User: The target is a DUF86 domain-containing protein from Micrococcales, possibly just one domain of it: MRLESAKLLWDASEAAKAVRTFTEDVTRDQFFADLLLRSAVERQLEVLGEALVRLRRDDLETAGRIPDLRKIIGMRNVIAHEYGDIDYETVWVVVTKYIGPLIADLDRLLAEADSPTDPIKLGSP

The starting binder is a nanobody, numbered sequentially along its chain: QVQLVESGGGSVQAGGSLRLSCAASGTILEDYIVGWFRQAPGKEREGVAALRALYETPYYADSVKGRFTVSLDNAKNTVYLQMNSLKPEDTALYYCAATQNTGLRFLDEGRYDYWGQGTQVTVSA

The predicted pose of the binder on its target:
């Protein structure tokens, strides 16, 4: 796995874990009542999606090993559209159904990466 | 060319069930919002149900909530409308429609680009 791909996977993993942390023990009713929480989740889903779009562009093979990639990248269409409103029902589906499995997939891929390609390690003569 | 073909219409007594199918060719329905619409004689066409297919997020008109279920079979590239506890008021020509428009008005027929020819459902008292 290339260093750039591992970095994108780390960025995606951190954003997905933020979503999980923000929504831990949050009910559907609480989520829909809390504009600040929804805004924070949206932002992290955008960060997550951007990291995976870049991964798909730059390392298609690694991106292909993420089963729900299309769902996560597609969130930009759920969050942004022509005439205003955000599909929070679909945001809630992603939070409750797909974030957990995604974190597991990202953690597995990161665990398969060899030792970090650290310039300090490479410079150990 | 995108084509949508409905099937599964027929006649049933009140309280009965029917399952409508919307099979697509020329595209992959998972990338679409798929809507079910109906038109009774002398009435305007109305939205019944919709599915944001990639996430399987369903939407229903109030008149059918709890009785109708929309679902996707990706392997068959087909969306289903399961209609239970049918009433004479459900008698109509049923259409499936599809769009990639990401706006929220999923039961608004004006949002949909592709249409099937319809299948007749008749519910007798």
């Amino acid at each position: 796995m290339r260093l750039e791909s591992a970095k994108l996977l780390w960025d995606a993993s951190e954003a997905a874990k933020a979503v999980r942390t923000f929504t831990e023990d949050v009910t559907r009713d609480q989520f829909f009542a809390d504009l600040l929480l929804r805004s924070a989740v949206e932002r992290q889903l955008e960060v997550l999606g951007e990291a995976l779009v870049r991964l798909r562009r730059d390392d298609l093979e690694t991106a292909g090993r993420i089963p729900d990639l299309r769902k996560i990248i597609g969130m930009r269409n759920v969050i942004a559209h022509e005439y205003g409103d955000i599909d929070y029902e679909t945001v809630w589906v992603v939070v409750t159904k797909y974030i957990g499995p995604l974190i597991a997939d990202l953690d597995r891929l990161l665990a398969e990466a060899d030792s970090p390609t650290d310039p300090i390690k490479l410079g150990s003569p | 060319q995108v084509q949508l073909v409905e099937s599964g219409g027929g006649s049933v007594q009140a309280g009965g069930s029917l399952r409508l199918s919307c099979a697509a060719s020329g595209t992959i329905l998972e990338d679409y919002i798929v809507g079910w619409f109906r038109q009774a004689p002398g009435k305007e066409r109305e939205g019944v149900a919709a599915l944001r297919a990639l996430y399987e997020t369903p939407y229903y008109a109030d008149s059918v909530k709890g009785r109708f279920t929309v679902s996707l079979d990706n392997a068959k590239n087909t969306v289903y409308l399961q209609m239970n506890s049918l009433k004479p008021e459900d008698t109509a020509l049923y259409y499936c429609a599809a769009t990639q428009n990401t706006g929220l008005r999923f039961l608004d027929e004006g949002r949909y680009d592709y249409w099937g020819q319809g299948t007749q459902v008749t519910v007798s008292a």

How does it sit?

Model: Its CDR2 lies against helices, with Leu54 on target Arg70 and Lys71, and Tyr55 reaching Met75 and Val94. Binder Arg52, Thr57 and Tyr59 gather around target Thr90. In CDR1, Glu30 and Asp31 form salt bridges with target Arg70, while CDR3 meets the target loop from Asp85 to Asp87. However plausible, these structures and all the binding effects are predictions, not measurements.

User: Binder Tyr55 hydrogen-bonds to the backbone of target Lys71 and Met75, and packs against both, plus Val78, Thr90 and Val94. Might p.Tyr55Val be expected to bind more poorly?

Model: Yes, much poorer binding is expected. Valine touches only target Thr90 and Tyr98. Contacts appear elsewhere, including a salt bridge from binder Glu30 to target Lys71, but they probably cannot replace the ring's packing and the hydroxyl's hydrogen bonds.

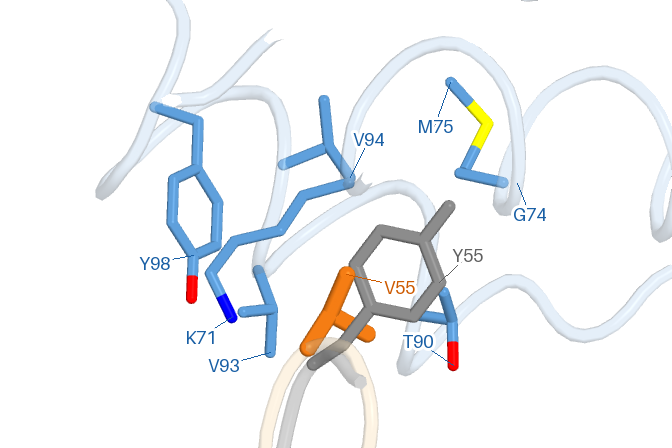
The p.Tyr55Val site near target Lys71, Met75, Thr90 and Tyr98, with the old side chain gray, the new one orange and target residues blue. Here and below, any dashes link polar atoms that lie close in one sampled model; the text goes by what most predictions agree on, which may be fewer bonds.

User: Binder Leu54 rests on target Arg70 and Lys71, Thr57 touches Glu89 and hydrogen-bonds to Thr90, and Arg105 has no steady contact. Is p.Leu54Tyr+p.Thr57Ser+p.Arg105Trp a gain or a loss, in your view?

Model: Seemingly a large loss in predicted binding. Tyr54 touches only Lys71, Ser57 keeps the hydrogen bond, and Trp105 finds no lasting partner. Binder Glu56 gains a salt bridge to target Lys97, but both CDR1 bridges to Arg70 disappear. Losing hold of Arg70 may be the cost, though no single mutation can be blamed.

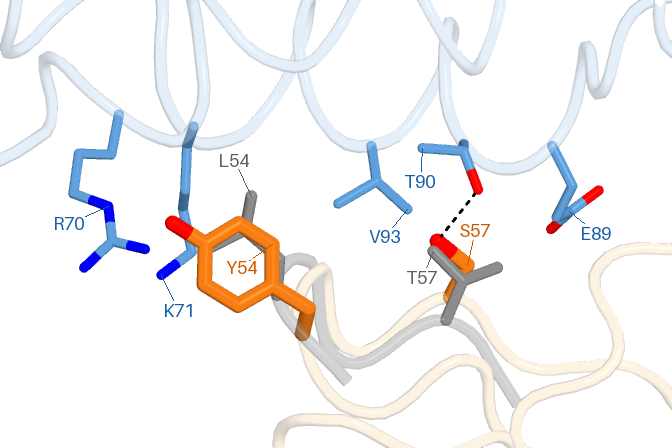
The p.Leu54Tyr and p.Thr57Ser sites with target Arg70, Lys71, Glu89 and Thr90.

User: Would the binder bind better or worse after p.Leu54Gln alone, changing that leucine on Arg70 and Lys71?

Model: Worse, the predictions say. Glutamine keeps Lys71 but loses Arg70. Leucine's nonpolar shape probably suits the hydrocarbon stems of these charged residues better than an amide does.

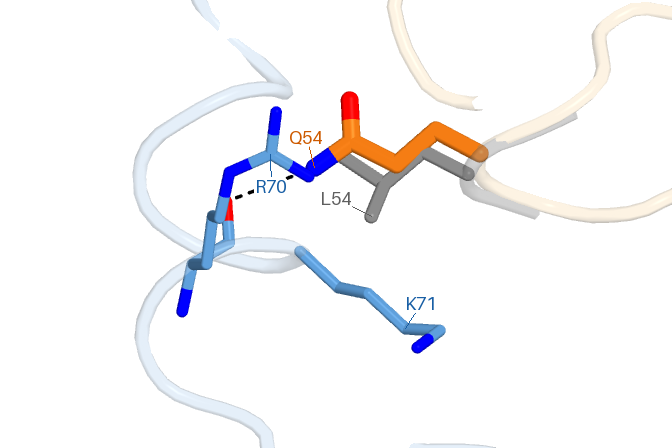
The p.Leu54Gln site beside target Arg70 and Lys71.

User: Back to Tyr55, with its packing and backbone hydrogen bonds. Categorise p.Tyr55Arg: affinity-enhancing, affinity-reducing or affinity-neutral.

Model: Predicted to be strongly affinity-reducing. The variant has no reliable placement on the target, so its contacts cannot be read. A flexible, charged chain may be ill suited to this largely nonpolar site.

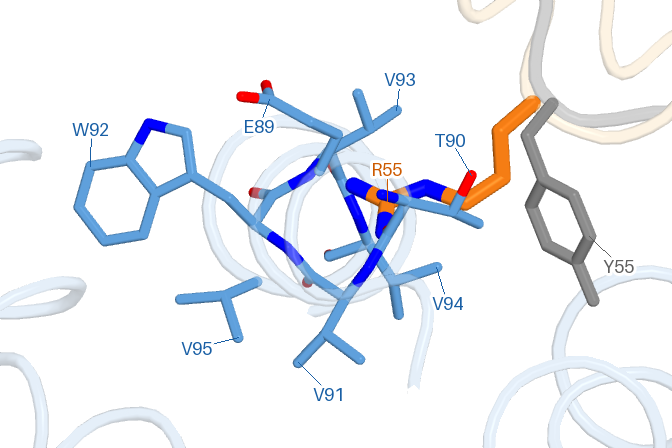
The p.Tyr55Arg variant laid onto the earlier design's pose, near target Thr90, Val93 and Val94.

User: Binder Thr57 touches target Glu89 and hydrogen-bonds to Thr90. Does p.Thr57Val reduce affinity?

Model: No, it raises the predicted affinity, making this the best design so far. Valine packs against target Thr90 and Val93, while binder Arg52 picks up a hydrogen bond to Thr90. Swapping a hydroxyl for a methyl keeps the shape and likely suits the nonpolar Val93.

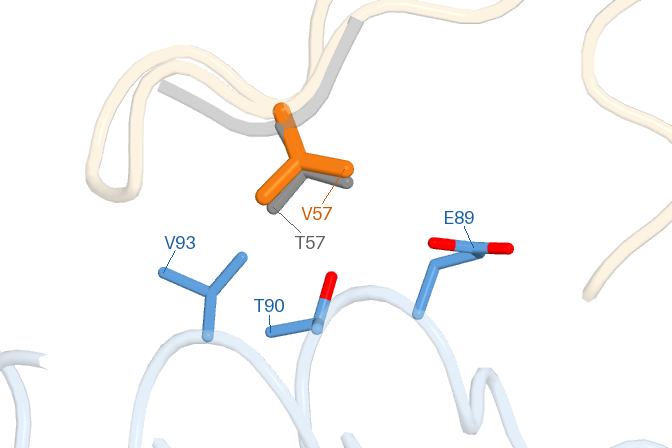
The p.Thr57Val site with target Glu89, Thr90 and Val93.

User: With Val57 kept, take Gly103 in CDR3, which has no steady target contact. Would p.Gly103Ser give a stronger or weaker binder?

Model: Neither; predicted binding is comparable, so glycine stays. Serine finds no lasting partner either, and added packing between binder Arg52 and target Val78 makes no evident difference.

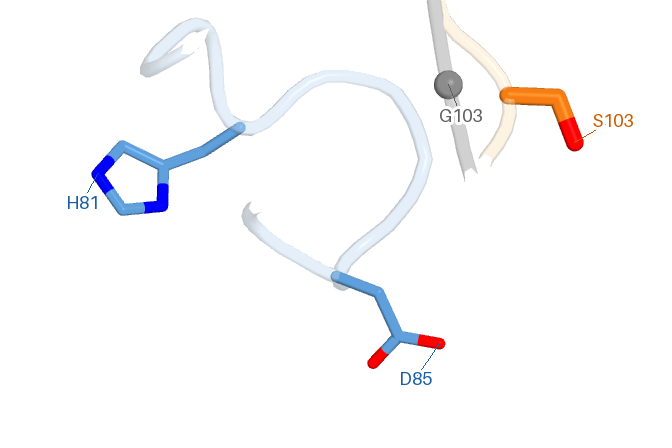
The p.Gly103Ser site near target His81 and Asp85.

User: Binder Val57 sits on target Thr90 and Val93, Leu104 lies along Asp85, Ile86 and Asp87, and Arg111 has no steady contact. Might p.Val57Pro+p.Leu104Asp+p.Arg111Lys bind more poorly?

Model: Yes, far poorer binding is expected, and no dependable pose emerges. Asp104 would bring negative charge beside two target aspartates, and proline could distort CDR2, but their effects cannot be separated here.

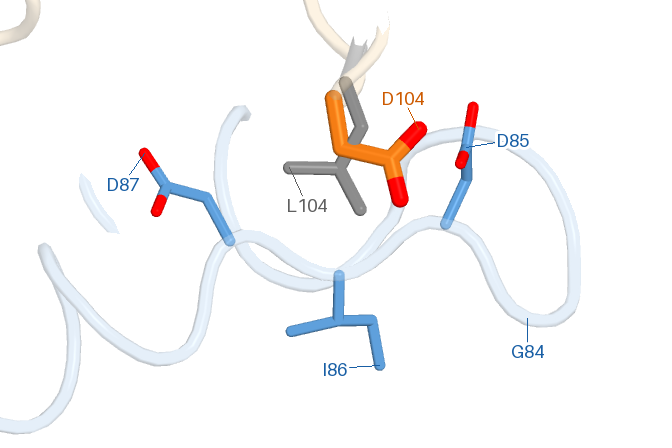
The p.Leu104Asp site, with the variant laid onto the earlier design's pose, beside target Asp85, Ile86 and Asp87.

User: Is p.Leu104Ala, shortening that side chain along Asp85 to Asp87, a gain or a loss?

Model: Seemingly a gain in predicted binding, and it joins Val57 in the best design so far. Alanine packs on target Asp85, and its backbone hydrogen-bonds to that residue, including to its main chain. The benefit probably comes from how the loop settles against Asp85, more than from side-chain size as such.

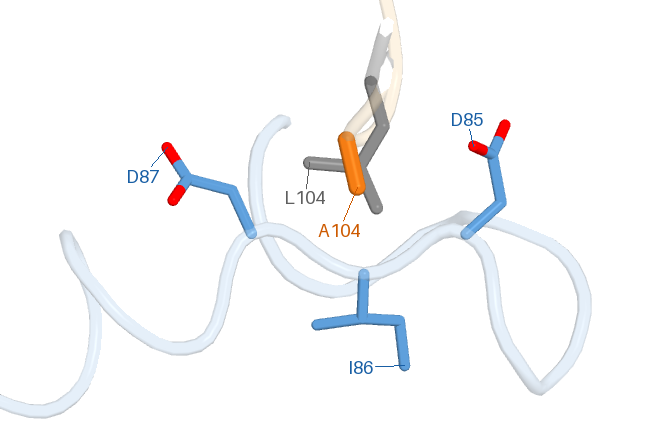
The p.Leu104Ala site with target Asp85, Ile86 and Asp87.

User: Binder Asp31 forms a salt bridge with target Arg70. Better or worse after p.Asp31Asn?

Model: Neither; modelled binding is similar, and Asp31 stays. Asparagine hydrogen-bonds to Arg70, so a neutral polar partner seems sufficient here, at least with binder Glu30 next door.

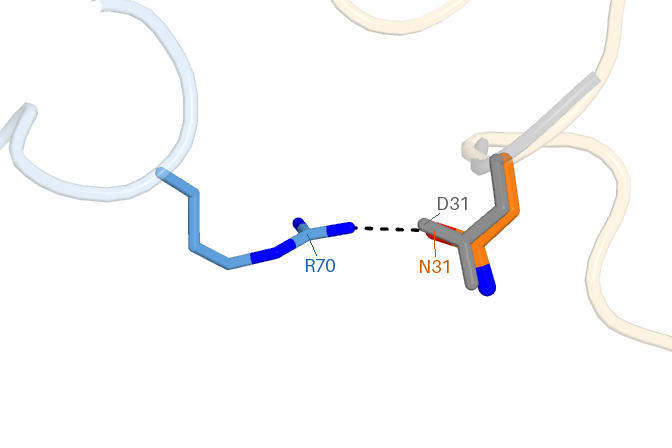
The p.Asp31Asn site facing target Arg70.

User: Binder Phe106 packs against target Asp87. How would you categorise p.Phe106His?

Model: Affinity-neutral in the predictions, so it is not kept. Histidine hydrogen-bonds to Asp87. Binder Thr102 gains contacts with target Asn77 and His81, while binder Asn101 loses its hydrogen bond to His81. These exchanges may simply cancel.

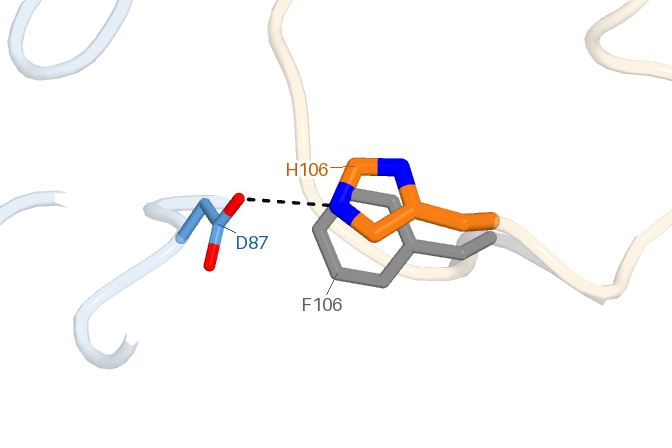
The p.Phe106His site beside target Asp87.

User: Binder Arg52 forms a salt bridge with target Asp87, and both touches and hydrogen-bonds to Thr90. Does p.Arg52Leu reduce affinity?

Model: Yes, predicted affinity falls sharply. Leucine keeps only the packing on Thr90, and the bond from binder Asn101 to target His81 goes too. A purely nonpolar group may be unwelcome beside Asp87 and Thr90.

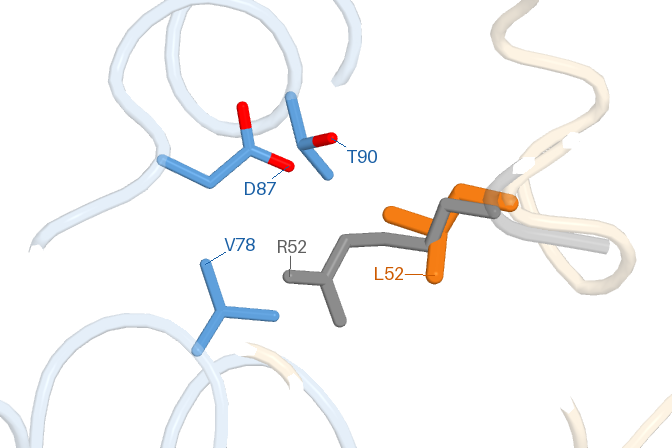
The p.Arg52Leu site with target Val78, Asp87 and Thr90.

User: Besides that Arg52, binder Thr102 grazes target Asp85, and Arg105 now forms a salt bridge with it. Would p.Arg52Asn+p.Thr102Tyr+p.Arg105Pro make a stronger or weaker binder?

Model: Stronger, as predicted, and all three enter the best design so far. Asn52 only brushes the target, Pro105 has no steady contact, and Tyr102 packs on target Asn77. Binder Arg111 gains a hydrogen bond to the backbone of target Tyr83, while Asn101 loses His81 and Ala104 keeps its main-chain pairing with Asp85 but loses its other bond there. A reshaped CDR3 may outweigh the lost salt bridges, though no one mutation can be credited.

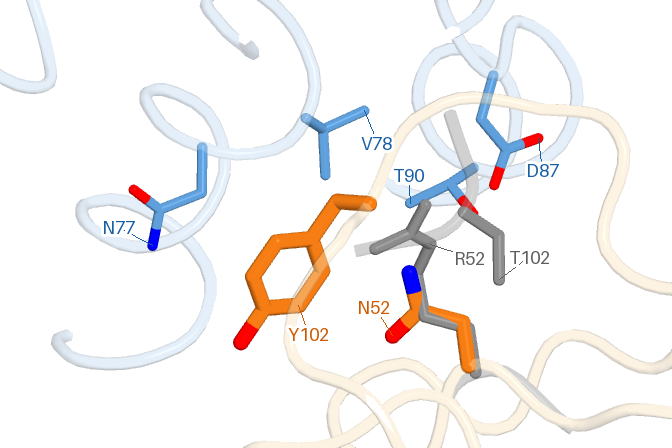
The p.Arg52Asn and p.Thr102Tyr sites with target Asn77, Val78, Asp87 and Thr90.

User: Leu54 still rests on target Arg70 and Lys71. Might p.Leu54Ile be expected to bind more poorly?

Model: Yes, poorer binding is expected. Isoleucine touches the same residues, and binder Tyr55 even adds a hydrogen bond to the backbone of target Gly74, so the contacts do not explain it. Branching nearer the backbone may fit less well.

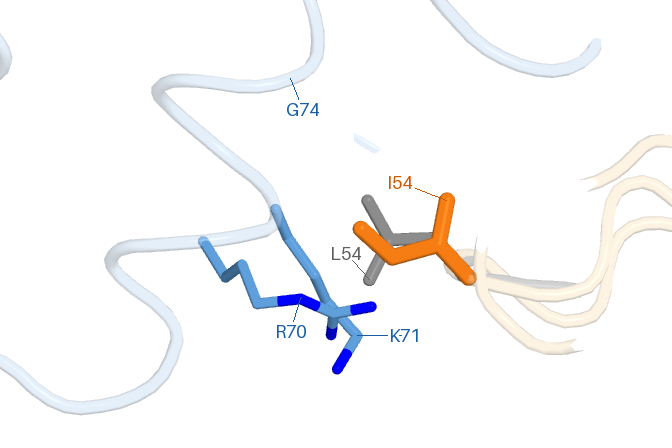
The p.Leu54Ile site with target Arg70, Lys71 and Gly74.

User: Binder Ala104 now pairs backbones with target Asp85 and touches Asp87. Is the reversal, p.Ala104Leu, a gain or a loss?

Model: Seemingly a wash in predicted binding, so alanine stays. Leucine packs along Asp85, Ile86 and Asp87, and this time has the backbone pairing too. That suggests the pairing matters more than the side chain, and that alanine's earlier advantage depends on its surroundings.

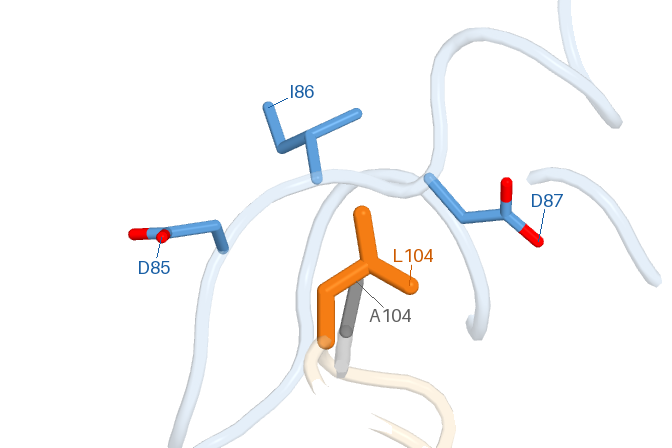
The p.Ala104Leu site along target Asp85, Ile86 and Asp87.

User: Binder Arg111 hydrogen-bonds to the backbone of target Tyr83. Better or worse after p.Arg111Lys?

Model: Neither; it should be similar in the predictions, and arginine remains. Lysine only skims target Tyr83 and Gly84, so that hydrogen bond probably contributes little.

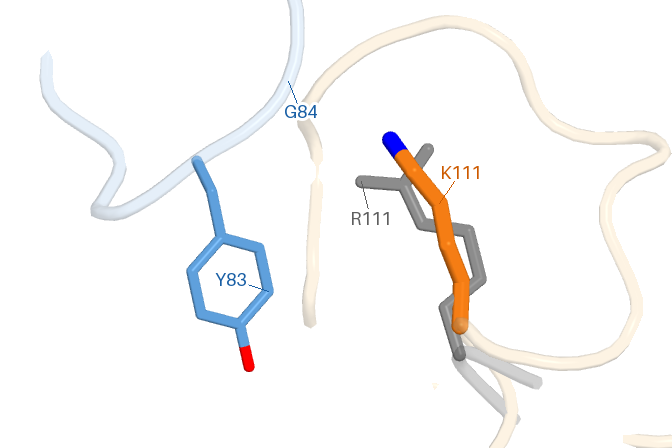
The p.Arg111Lys site near target Tyr83 and Gly84.

User: Binder Tyr55 still bonds to the backbone of target Lys71 and Met75, Tyr102 touches Asn77, and Ala104 pairs with Asp85. Categorise p.Tyr55Trp+p.Tyr102Asn+p.Ala104Leu.

Model: Affinity-reducing, by prediction. Trp55 packs more widely, reaching target Gly74, Val78 and Tyr98, but keeps only the hydrogen bond to Lys71. Asn102 touches Asn77 and Val78, and Leu104 retains its backbone pairing. Since p.Ala104Leu alone is about neutral, suspicion falls on the other two.

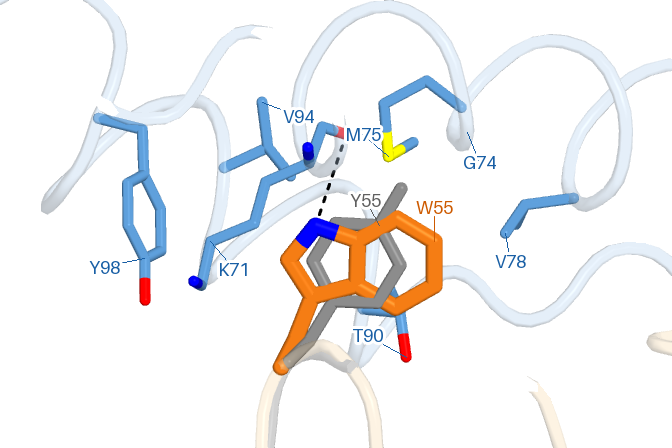
The p.Tyr55Trp site among target Lys71, Gly74, Met75, Val78, Thr90, Val94 and Tyr98.

User: Does p.Tyr55Trp alone, replacing the tyrosine that bonds to Lys71 and Met75, reduce affinity?

Model: Yes, it greatly reduces the predicted affinity. Tryptophan packs broadly, adding target Ile72 and Tyr98, but makes neither backbone hydrogen bond, and binder Leu54 loses target Arg70. Extra bulk apparently cannot substitute for a well-placed hydroxyl.

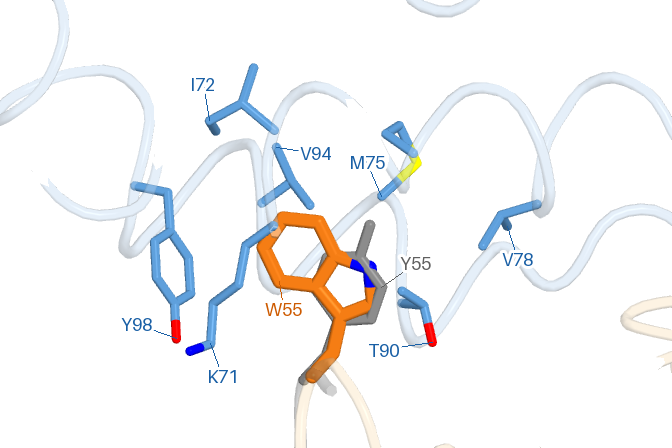
The p.Tyr55Trp site with target Lys71, Ile72, Met75, Thr90, Val94 and Tyr98.

User: Phe106 still packs against target Asp87. Would p.Phe106Ile give a stronger or weaker binder?

Model: A weaker one is predicted. Isoleucine also touches Asp87, and binder Tyr102 gains target Val78, but Arg111 loses its bond to Tyr83. That bond seems dispensable, so the contacts leave the drop unexplained. Since histidine is tolerated, a flat ring may matter here.

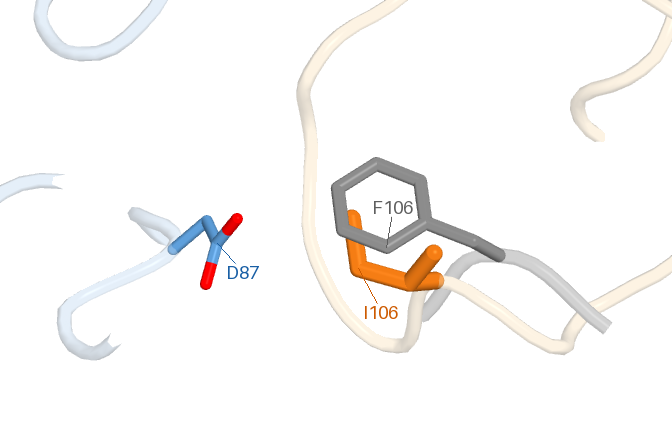
The p.Phe106Ile site beside target Asp87.

User: Which design is best overall, and what does this target want?

Model: The best carries p.Arg52Asn+p.Thr57Val+p.Thr102Tyr+p.Leu104Ala+p.Arg105Pro. Its modelled interface is confident, and it is predicted to bind far better than the start: QVQLVESGGGSVQAGGSLRLSCAASGTILEDYIVGWFRQAPGKEREGVAALNALYEVPYYADSVKGRFTVSLDNAKNTVYLQMNSLKPEDTALYYCAATQNYGAPFLDEGRYDYWGQGTQVTVSA

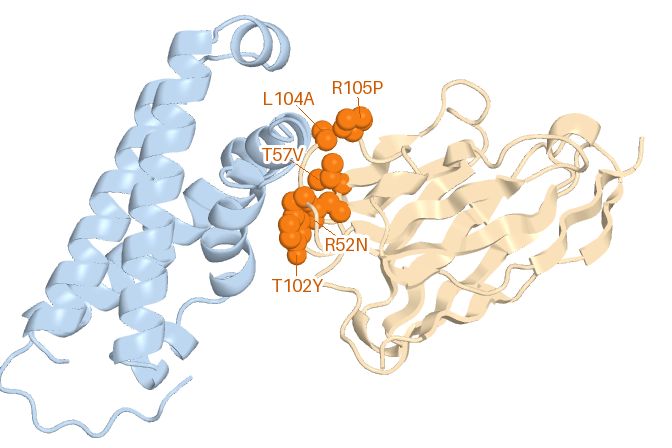
The whole final complex, with the target pale blue, the binder pale orange and side chains that differ from the start as orange spheres.

Model: The predictions favor an interface centred on CDR2: tyrosine at binder position 55, packing between helices and bonding to the backbone of target Lys71 and Met75; leucine at 54 against Arg70 and Lys71; and a small nonpolar valine at 57 against Thr90 and Val93. Binder Tyr59 hydrogen-bonds to target Asp87 and Thr90, and Glu30 and Asp31 meet Arg70, where asparagine also serves at 31.

In CDR3 they favor backbone pairing between position 104 and target Asp85, and phenylalanine or histidine at 106 against Asp87. Asn52, Tyr102 and Pro105 are supported only as a set. They argue against valine, arginine or tryptophan at 55, glutamine or isoleucine at 54, leucine at 52 and isoleucine at 106, and, less certainly, against an acidic residue at 104 beside the target's aspartates.